# Editing a minibinder against an archaeal winged helix protein

The target is a winged helix DNA-binding domain-containing protein from Archaea.

Target sequence: MEKFVEETLPIPRELDPVLMNPKRFLIASLLYMLGPQTMSFIQKALKIPWGPLYTHLKRMEDEGYVRTRRVITPLGPRTMIELTERGIEAYKRLLNELQKITSLHMNSQRLGR

Starting minibinder sequence: MKKLTKEEYYYYFYPILLAKVFVKGKELAKKEGSDNEEKLKRAIRKLIEEGILADILEVAENPDSDPAKILELAAKAREEIEKEFE

Computed backbone of the complex, before any changes:
Amino acid sequence: MEKFVEETLPIPRELDPVLMNPKRFLIASLLYMLGPQTMSFIQKALKIPWGPLYTHLKRMEDEGYVRTRRVITPLGPRTMIELTERGIEAYKRLLNELQKITSLHMNSQRLGR
Amino acid sequence: MKKLTKEEYYYYFYPILLAKVFVKGKELAKKEGSDNEEKLKRAIRKLIEEGILADILEVAENPDSDPAKILELAAKAREEIEKEFE
């Protein structure tokens, strides 16, 4: 059970630094919602240059959040990116933490209406 | 990795509004019938085709961006998802 004392501070616990990066956050969101995708699909969906995309995917892979898989299709080999079980749990955990923080900020902001 | 300020939390929070919609959309797709998963995927493809996700990323990564633009983009994305489930 979490203590409310920690929730009165702006950020009592650190958020996942790997997934808090905007590029990596949206990559994880696409993989969570749509399932495994090619690197090309992710690049086109988010318009991330290839170099940075590779770097961000490698960072997520090093953390154990994604894995790459080569699959054989009728059109030849494809490289697929997917969230691991560890990545799925990390993404859900981050969403829960951000939802808590968003709720606190939304209460503060409503006074300005 | 940059250290986070309150303003950086606001920039990261606005992509999270989209993520909340995606998680809720996924829950809606699982509620009844396989038809709902196709509705969710159609909505996501439309967001991609309209460039909404790329626009949110661009704004989120620019610290001089107007936070109101992020909220507008997030609201637009939520509306597109909800249209598929009406």

All structures and binding changes here are computed predictions, unconfirmed by measurement.

## Design 1: Y9Q

With Y9Q, the predicted complex stays about as strong as the starting design, our first baseline. Neither tyrosine nor glutamine holds a contact with the target from this spot on binder helix 1. The binder shifts and picks up contacts elsewhere, including a hydrogen bond from its Y14 to the backbone of target P22, without net benefit. The baseline stands.

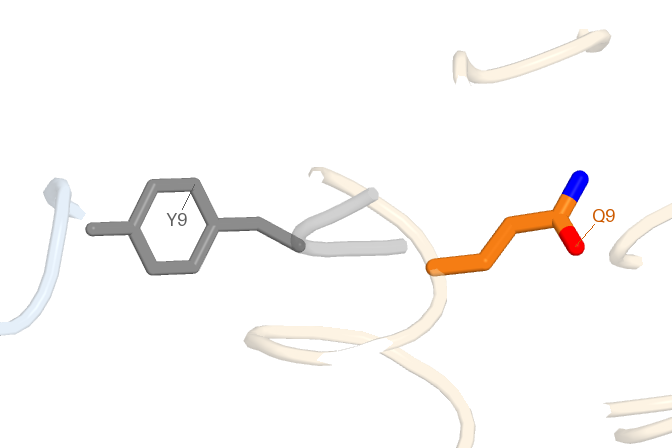
Y9Q, with the old binder overlaid on the new pose, the old side chain gray and the new one orange; target residues, blue in other close-ups, are too distant to appear. Dashes in these pictures mark polar contacts in a single prediction; some don't hold up in repeat predictions, and the text doesn't count them.

## Design 2: Y9L/A19V

The modeled interaction between the target and the Y9L/A19V variant is essentially unaffected. Binder position 9 stays out of contact. Further along helix 1, A19 only grazes target F25 and L95, whereas the larger valine rests against L95, L98 and Q99. The extra packing brings no evident gain, and neither edit is kept.

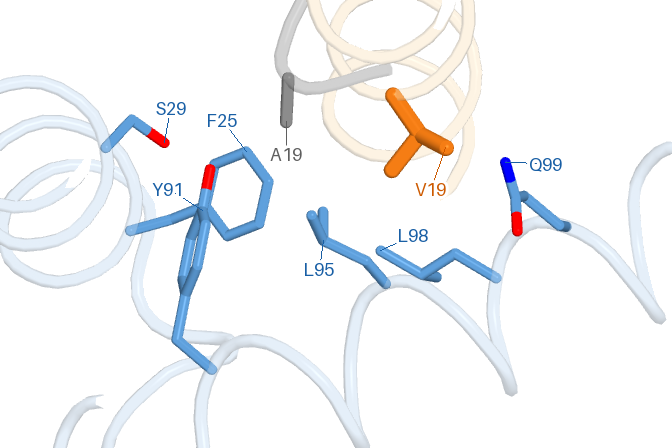
A19V among target F25, S29, Y91, L95, L98 and Q99.

## Design 3: Y10R

The edit modeled here is Y10R, and it appears to leave binding about the same. The helix 1 tyrosine lies against target H105, while arginine finds no lasting partner. New contacts from binder Y11 and Y14 to target M20, P22 and F25 may compensate. The baseline is unchanged.

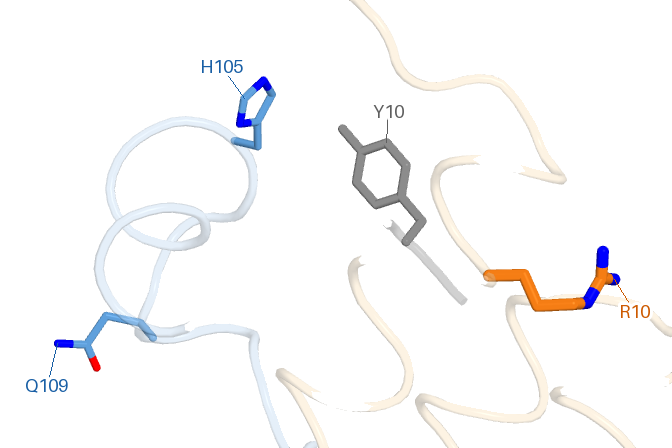
Y10R near target H105 and Q109.

## Design 4: I16L/K41N

Introduced into this binder, I16L/K41N has little effect on predicted binding. On helix 1, leucine retains isoleucine's contact with target L98 and adds T102. On helix 2, asparagine meets target L34 as lysine does, suggesting that this contact needs no positive charge. Both edits are set aside.

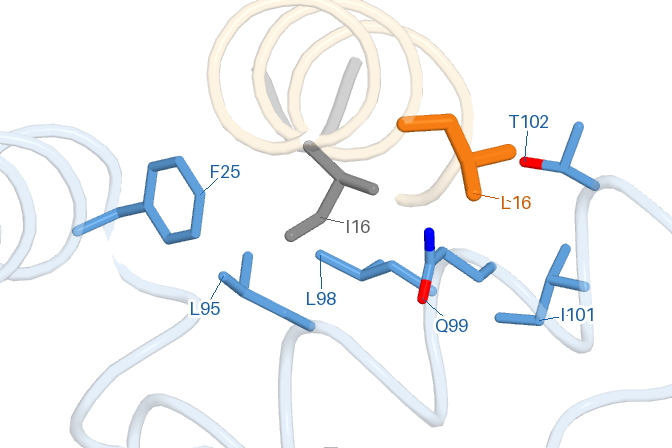
I16L with target F25, L95, L98, Q99, I101 and T102.

## Design 5: F22M/E61L

The binder with F22M/E61L is predicted to be a far weaker hit than the baseline. Methionine on helix 1 still touches target S29 and M33, as the phenylalanine does. On helix 3, leucine stays against target P22 and K23 but cannot form glutamate's salt bridge to K23, and the binder shifts. Losing that charge pair is a plausible cause, though losing the aromatic ring may matter too. Neither edit is kept.

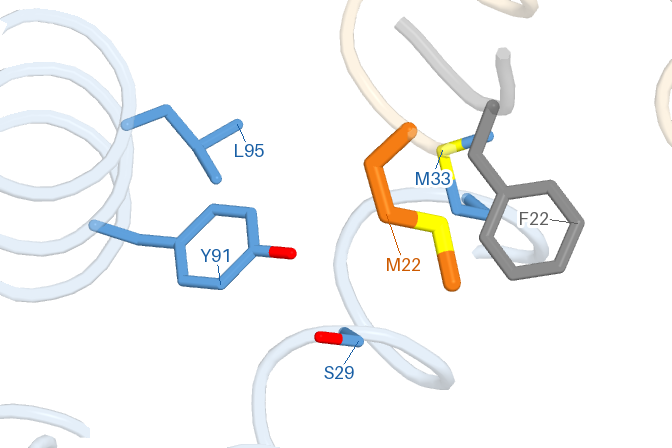
F22M beside target S29, M33, Y91 and L95.

## Design 6: M1E

In this binder, M1E does not appreciably alter computed binding. The residue sits in the N-terminal loop, where neither methionine nor glutamate settles against the target, so the new charge seems to have no partner. The starting design remains the baseline.

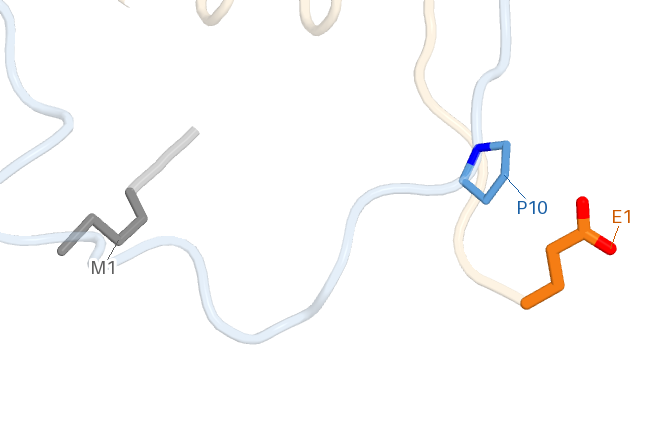
M1E near target P10, with the old binder overlaid on the new pose.

## Design 7: L53F

Owing to L53F, the predicted complex strengthens. The helix 3 leucine only brushes target L26, L30, A45 and L46, while phenylalanine sits firmly against L30. The larger ring probably fills this hydrophobic patch better. The binder also resettles, bringing its Y12, P15 and I44 onto target I11, L98 and M33, respectively. This design becomes the baseline.

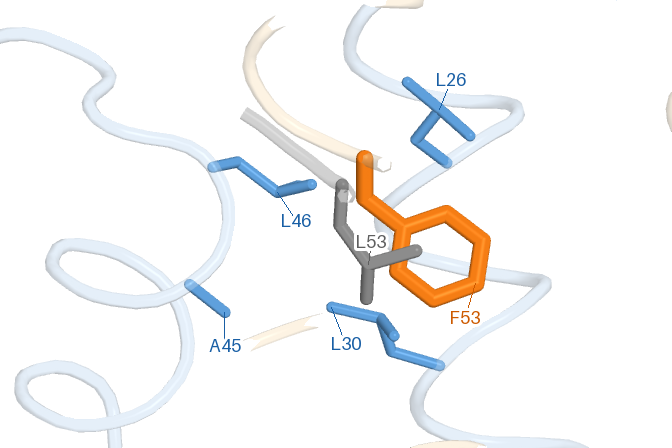
L53F among target L26, L30, A45 and L46.

## Design 8: Y12H/I44Y

The modeled interaction between the target and the Y12H/I44Y variant suffers badly. On helix 1, Y12 lies against target I11 and I101, and the smaller, more polar histidine holds neither. On helix 2, I44 touches target M33 and L34, but tyrosine retains only M33. The binder moves, losing contacts with target P22, Y32 and L98, although its F53 gains target L26. Either edit could be disrupting hydrophobic packing, and both are dropped.

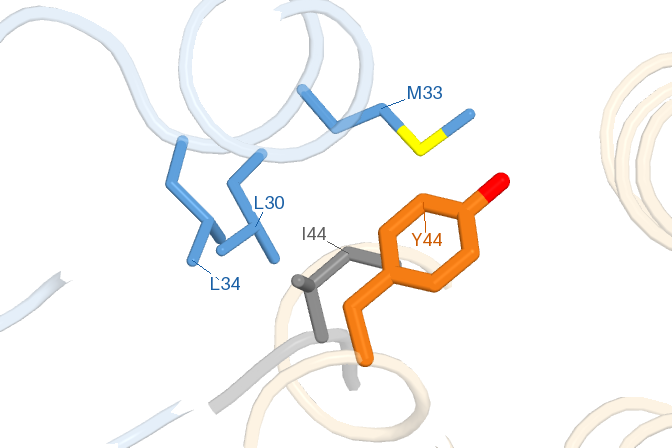
I44Y beside target L30, M33 and L34.

## Design 9: Y11E/K26I

This design models Y11E/K26I, which appears to enhance binding. Both edits lie on helix 1. Glutamate gives up the tyrosine's contact with target M20, isoleucine takes over lysine's contact with target Y32, and binder F22 gains target L26. A nonpolar side chain may suit the Y32 ring better than lysine, but the effects of the two edits cannot be separated. Both join the baseline.

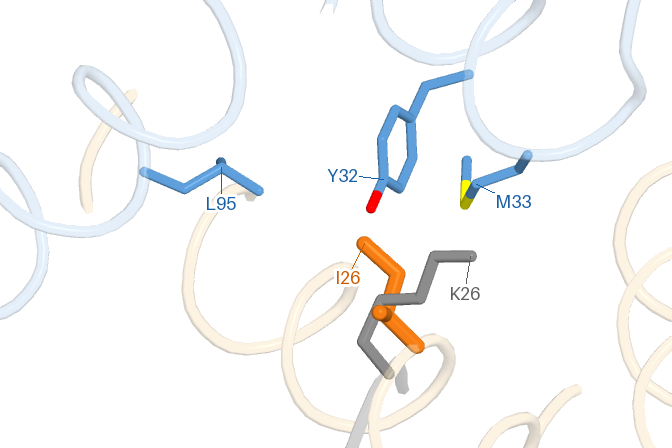
K26I with target Y32, M33 and L95.

## Design 10: P15V/R78I

Added to the baseline, P15V/R78I improves predicted binding. The helix 1 proline touches target M20 and L98, whereas valine nestles among M20, N21, P22 and F25. Replacing proline also restores a backbone NH, which may let the helix sit differently. Binder E11 and L18 reach target P22 and binder K2 reaches target R13, while a few contacts lapse, including that of binder I26 with target Y32.

Position 78, on helix 4, is out of contact before and after. That makes P15V the likelier contributor, though it is not tested alone. Both edits are carried forward.

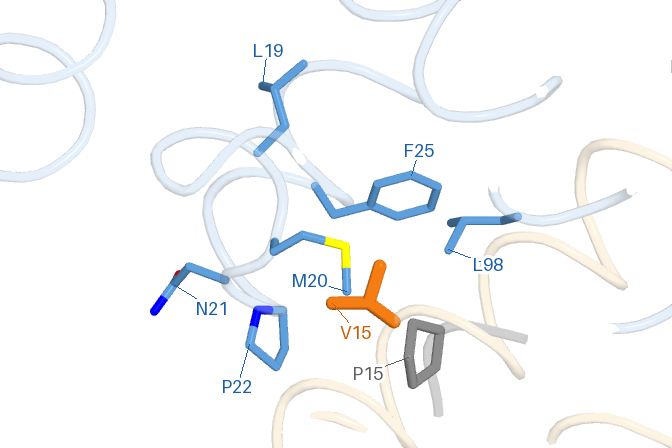
P15V among target L19, M20, N21, P22, F25 and L98.

## Design 11: F53R

The binder with F53R is a far weaker predicted hit than the baseline. Phenylalanine spans target L26 and L30, but arginine holds only L26. Binder Y14, L18 and A54 also lose contacts. Arginine is long too, so size alone seems insufficient: its charge is probably a poor match for this leucine-rich patch. F53 stays.

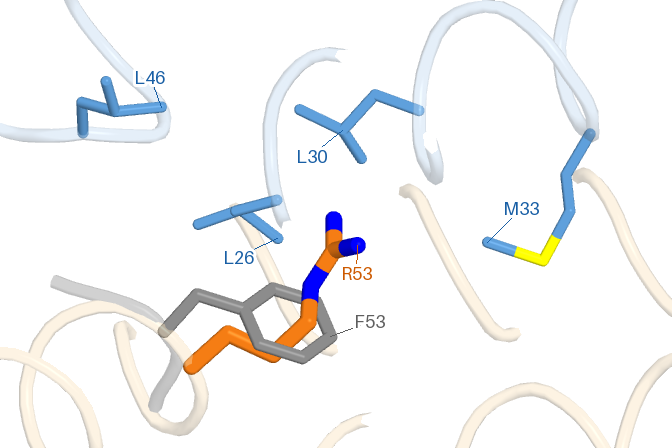
F53R among target L26, L30, M33 and L46.

## Design 12: I16F/A54S

In this binder, I16F/A54S leaves expected binding much as it is. Binder I16 now only skims target L98 and T102, and phenylalanine makes fuller contact with T102. On helix 3, serine preserves alanine's contacts with target L46 and K47. Binder K20 and L57 lose target T102 and L46, respectively, perhaps offsetting any gain. The baseline stands.

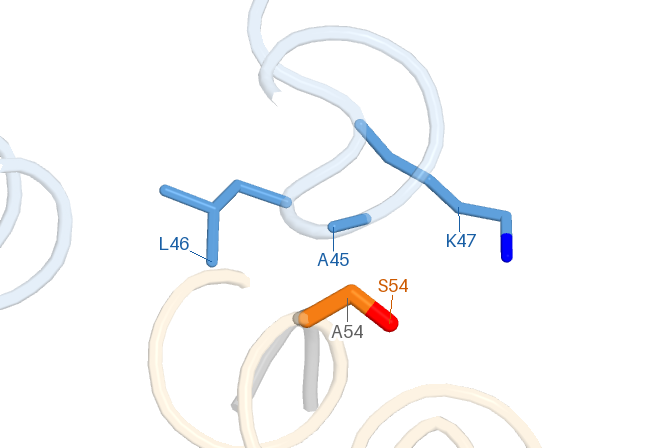
A54S beside target A45, L46 and K47.

## Design 13: K20E/A54S

With K20E/A54S, the predicted complex holds about as well as before. Binder position 20, on helix 1, touches target T102 with either charge, suggesting that charge matters little there. Serine again keeps the contacts with target L46 and K47. The binder's N-terminus lets go of target P10 and R13 at no clear cost. Neither edit is adopted.

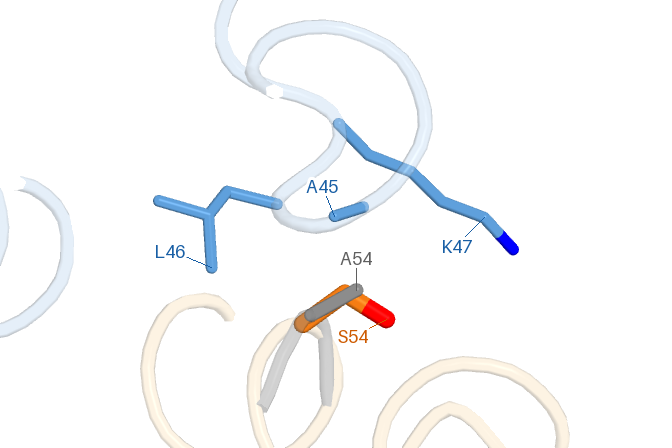
A54S, here paired with K20E, beside target A45, L46 and K47.

## Design 14: A19K/L57D

The computed interaction between the target and the A19K/L57D variant suffers severely. On helix 3, L57 fits among target P22, K23, L26, L46 and I48. Aspartate retains only K23, forming a salt bridge with it. On helix 1, lysine keeps alanine's contacts with target F25 and L98, adds L95, and hydrogen bonds to Q99 and T102, while nearby binder V15 and L18 lose contacts.

Stripping leucine from a largely hydrophobic pocket probably outweighs the new polar bonds, though the bulky lysine may share the blame. Both edits are discarded.

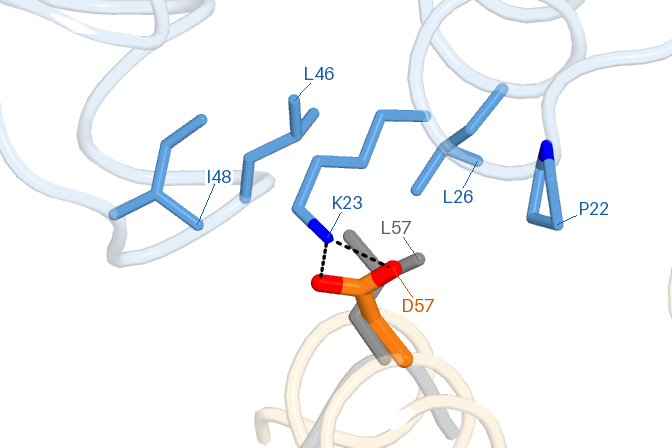
L57D among target P22, K23, L26, L46 and I48.

## Design 15: K6E/E27D

The pair modeled here is K6E/E27D, and binding appears largely unaffected. On helix 1, K6 has no stable partner, and glutamate only grazes target K3. The shorter aspartate loses E27's hydrogen bond to target Q99, which suggests that this bond contributes little. The baseline is unchanged.

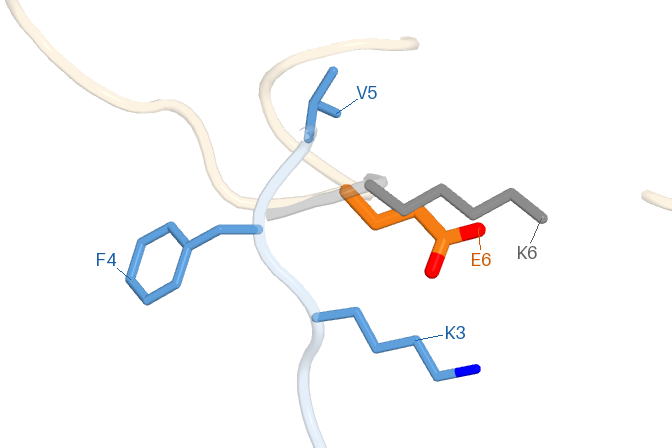
K6E near target K3, F4 and V5.

## Design 16: T5S/I16F

Introduced into this binder, T5S/I16F has no clear effect on predicted binding. Binder loop position 5 stays off the target. Phenylalanine at 16 now leans on target I11, L98 and I101, where isoleucine makes only glancing contact with L98 and T102. The contacts do not explain why this fuller packing brings no gain. Neither edit is kept.

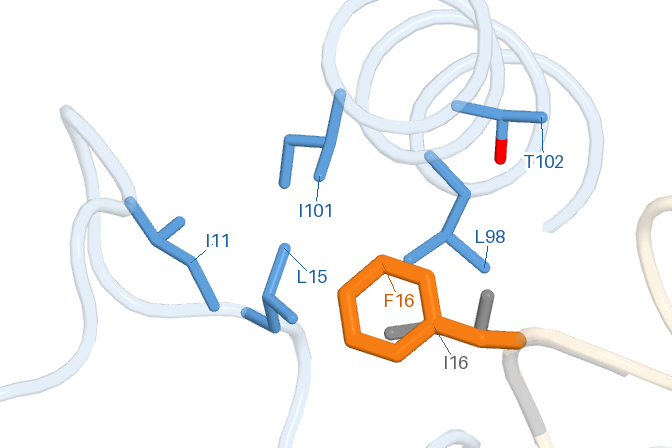
I16F among target I11, L15, L98, I101 and T102.

## Design 17: L18F

The binder with L18F is predicted to be a weaker hit than the baseline. Both side chains reach from helix 1 to target P22, F25 and L26. Elsewhere, however, binder K2, F53 and L57 lose target R13, L30 and L46, respectively. The ring may be too bulky here, easing helix 3 away from its hydrophobic patch. L18 stays.

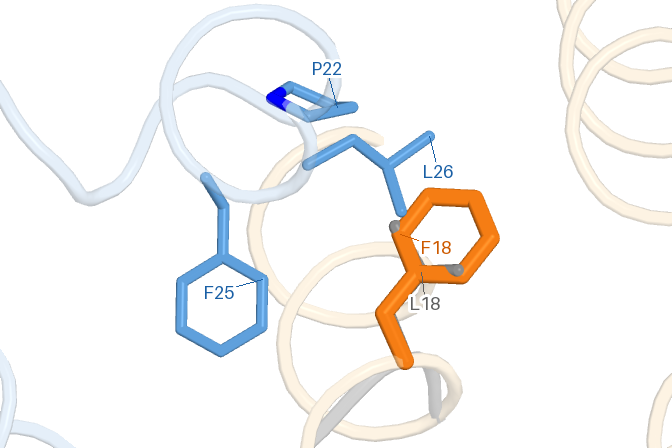
L18F against target P22, F25 and L26.

## Design 18: T5I/Y12F

In this binder, T5I/Y12F leaves modeled binding about the same. Isoleucine gives the previously unengaged loop position a contact with target F4. On helix 1, phenylalanine keeps tyrosine's contacts with target I11, L15 and M20 and adds P12, so the hydroxyl looks dispensable. The binder's N-terminus loses target P10 and R13. The baseline stands.

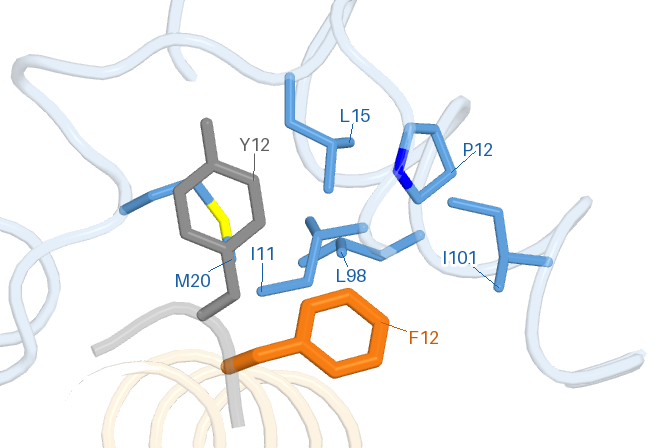
Y12F among target I11, P12, L15, M20, L98 and I101.

## What this target wants from a binder

The best overall is design 10, which carries Y11E/P15V/K26I/L53F/R78I and is predicted to bind far better than the start, with a confidently modeled interface.

Final sequence: MKKLTKEEYYEYFYVILLAKVFVKGIELAKKEGSDNEEKLKRAIRKLIEEGIFADILEVAENPDSDPAKILELAAKAIEEIEKEFE

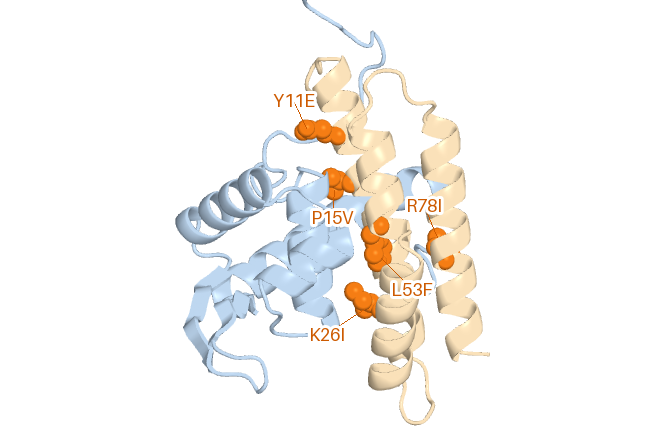
The final complex, with the target pale blue, the binder pale orange and the side chains that differ from the start shown as orange spheres.

The predictions favor a closely fitted hydrophobic interface. On binder helix 3, they favor phenylalanine at 53 against target L26 and L30, and leucine at 57 among target P22, L26, L46 and I48. Nearby, binder E61 pairs with target K23.

On binder helix 1, the favored set is an aromatic ring at 12 for target I11, L15 and M20, valine at 15 and leucine at 18 around target P22 and F25, and phenylalanine at 22 and isoleucine at 26 over target M33. Helix 2 adds isoleucine at 44 against target M33 and L34. Of these positions, only 18 and 53 are tested by single edits, so the other preferences are less certain.

The predictions argue against arginine at 53 and a bulkier ring at 18. Paired edits also warn against putting charge at 57 or 19, removing the E61 salt bridge or the F22 ring, and using histidine at 12 or tyrosine at 44. The edits tried at binder positions 1, 5, 6, 9, 10, 16, 20, 27, 41 and 54 make little predicted difference. Extra contacts alone are a poor guide, and fit around the target's P22 to L34 stretch appears to matter more.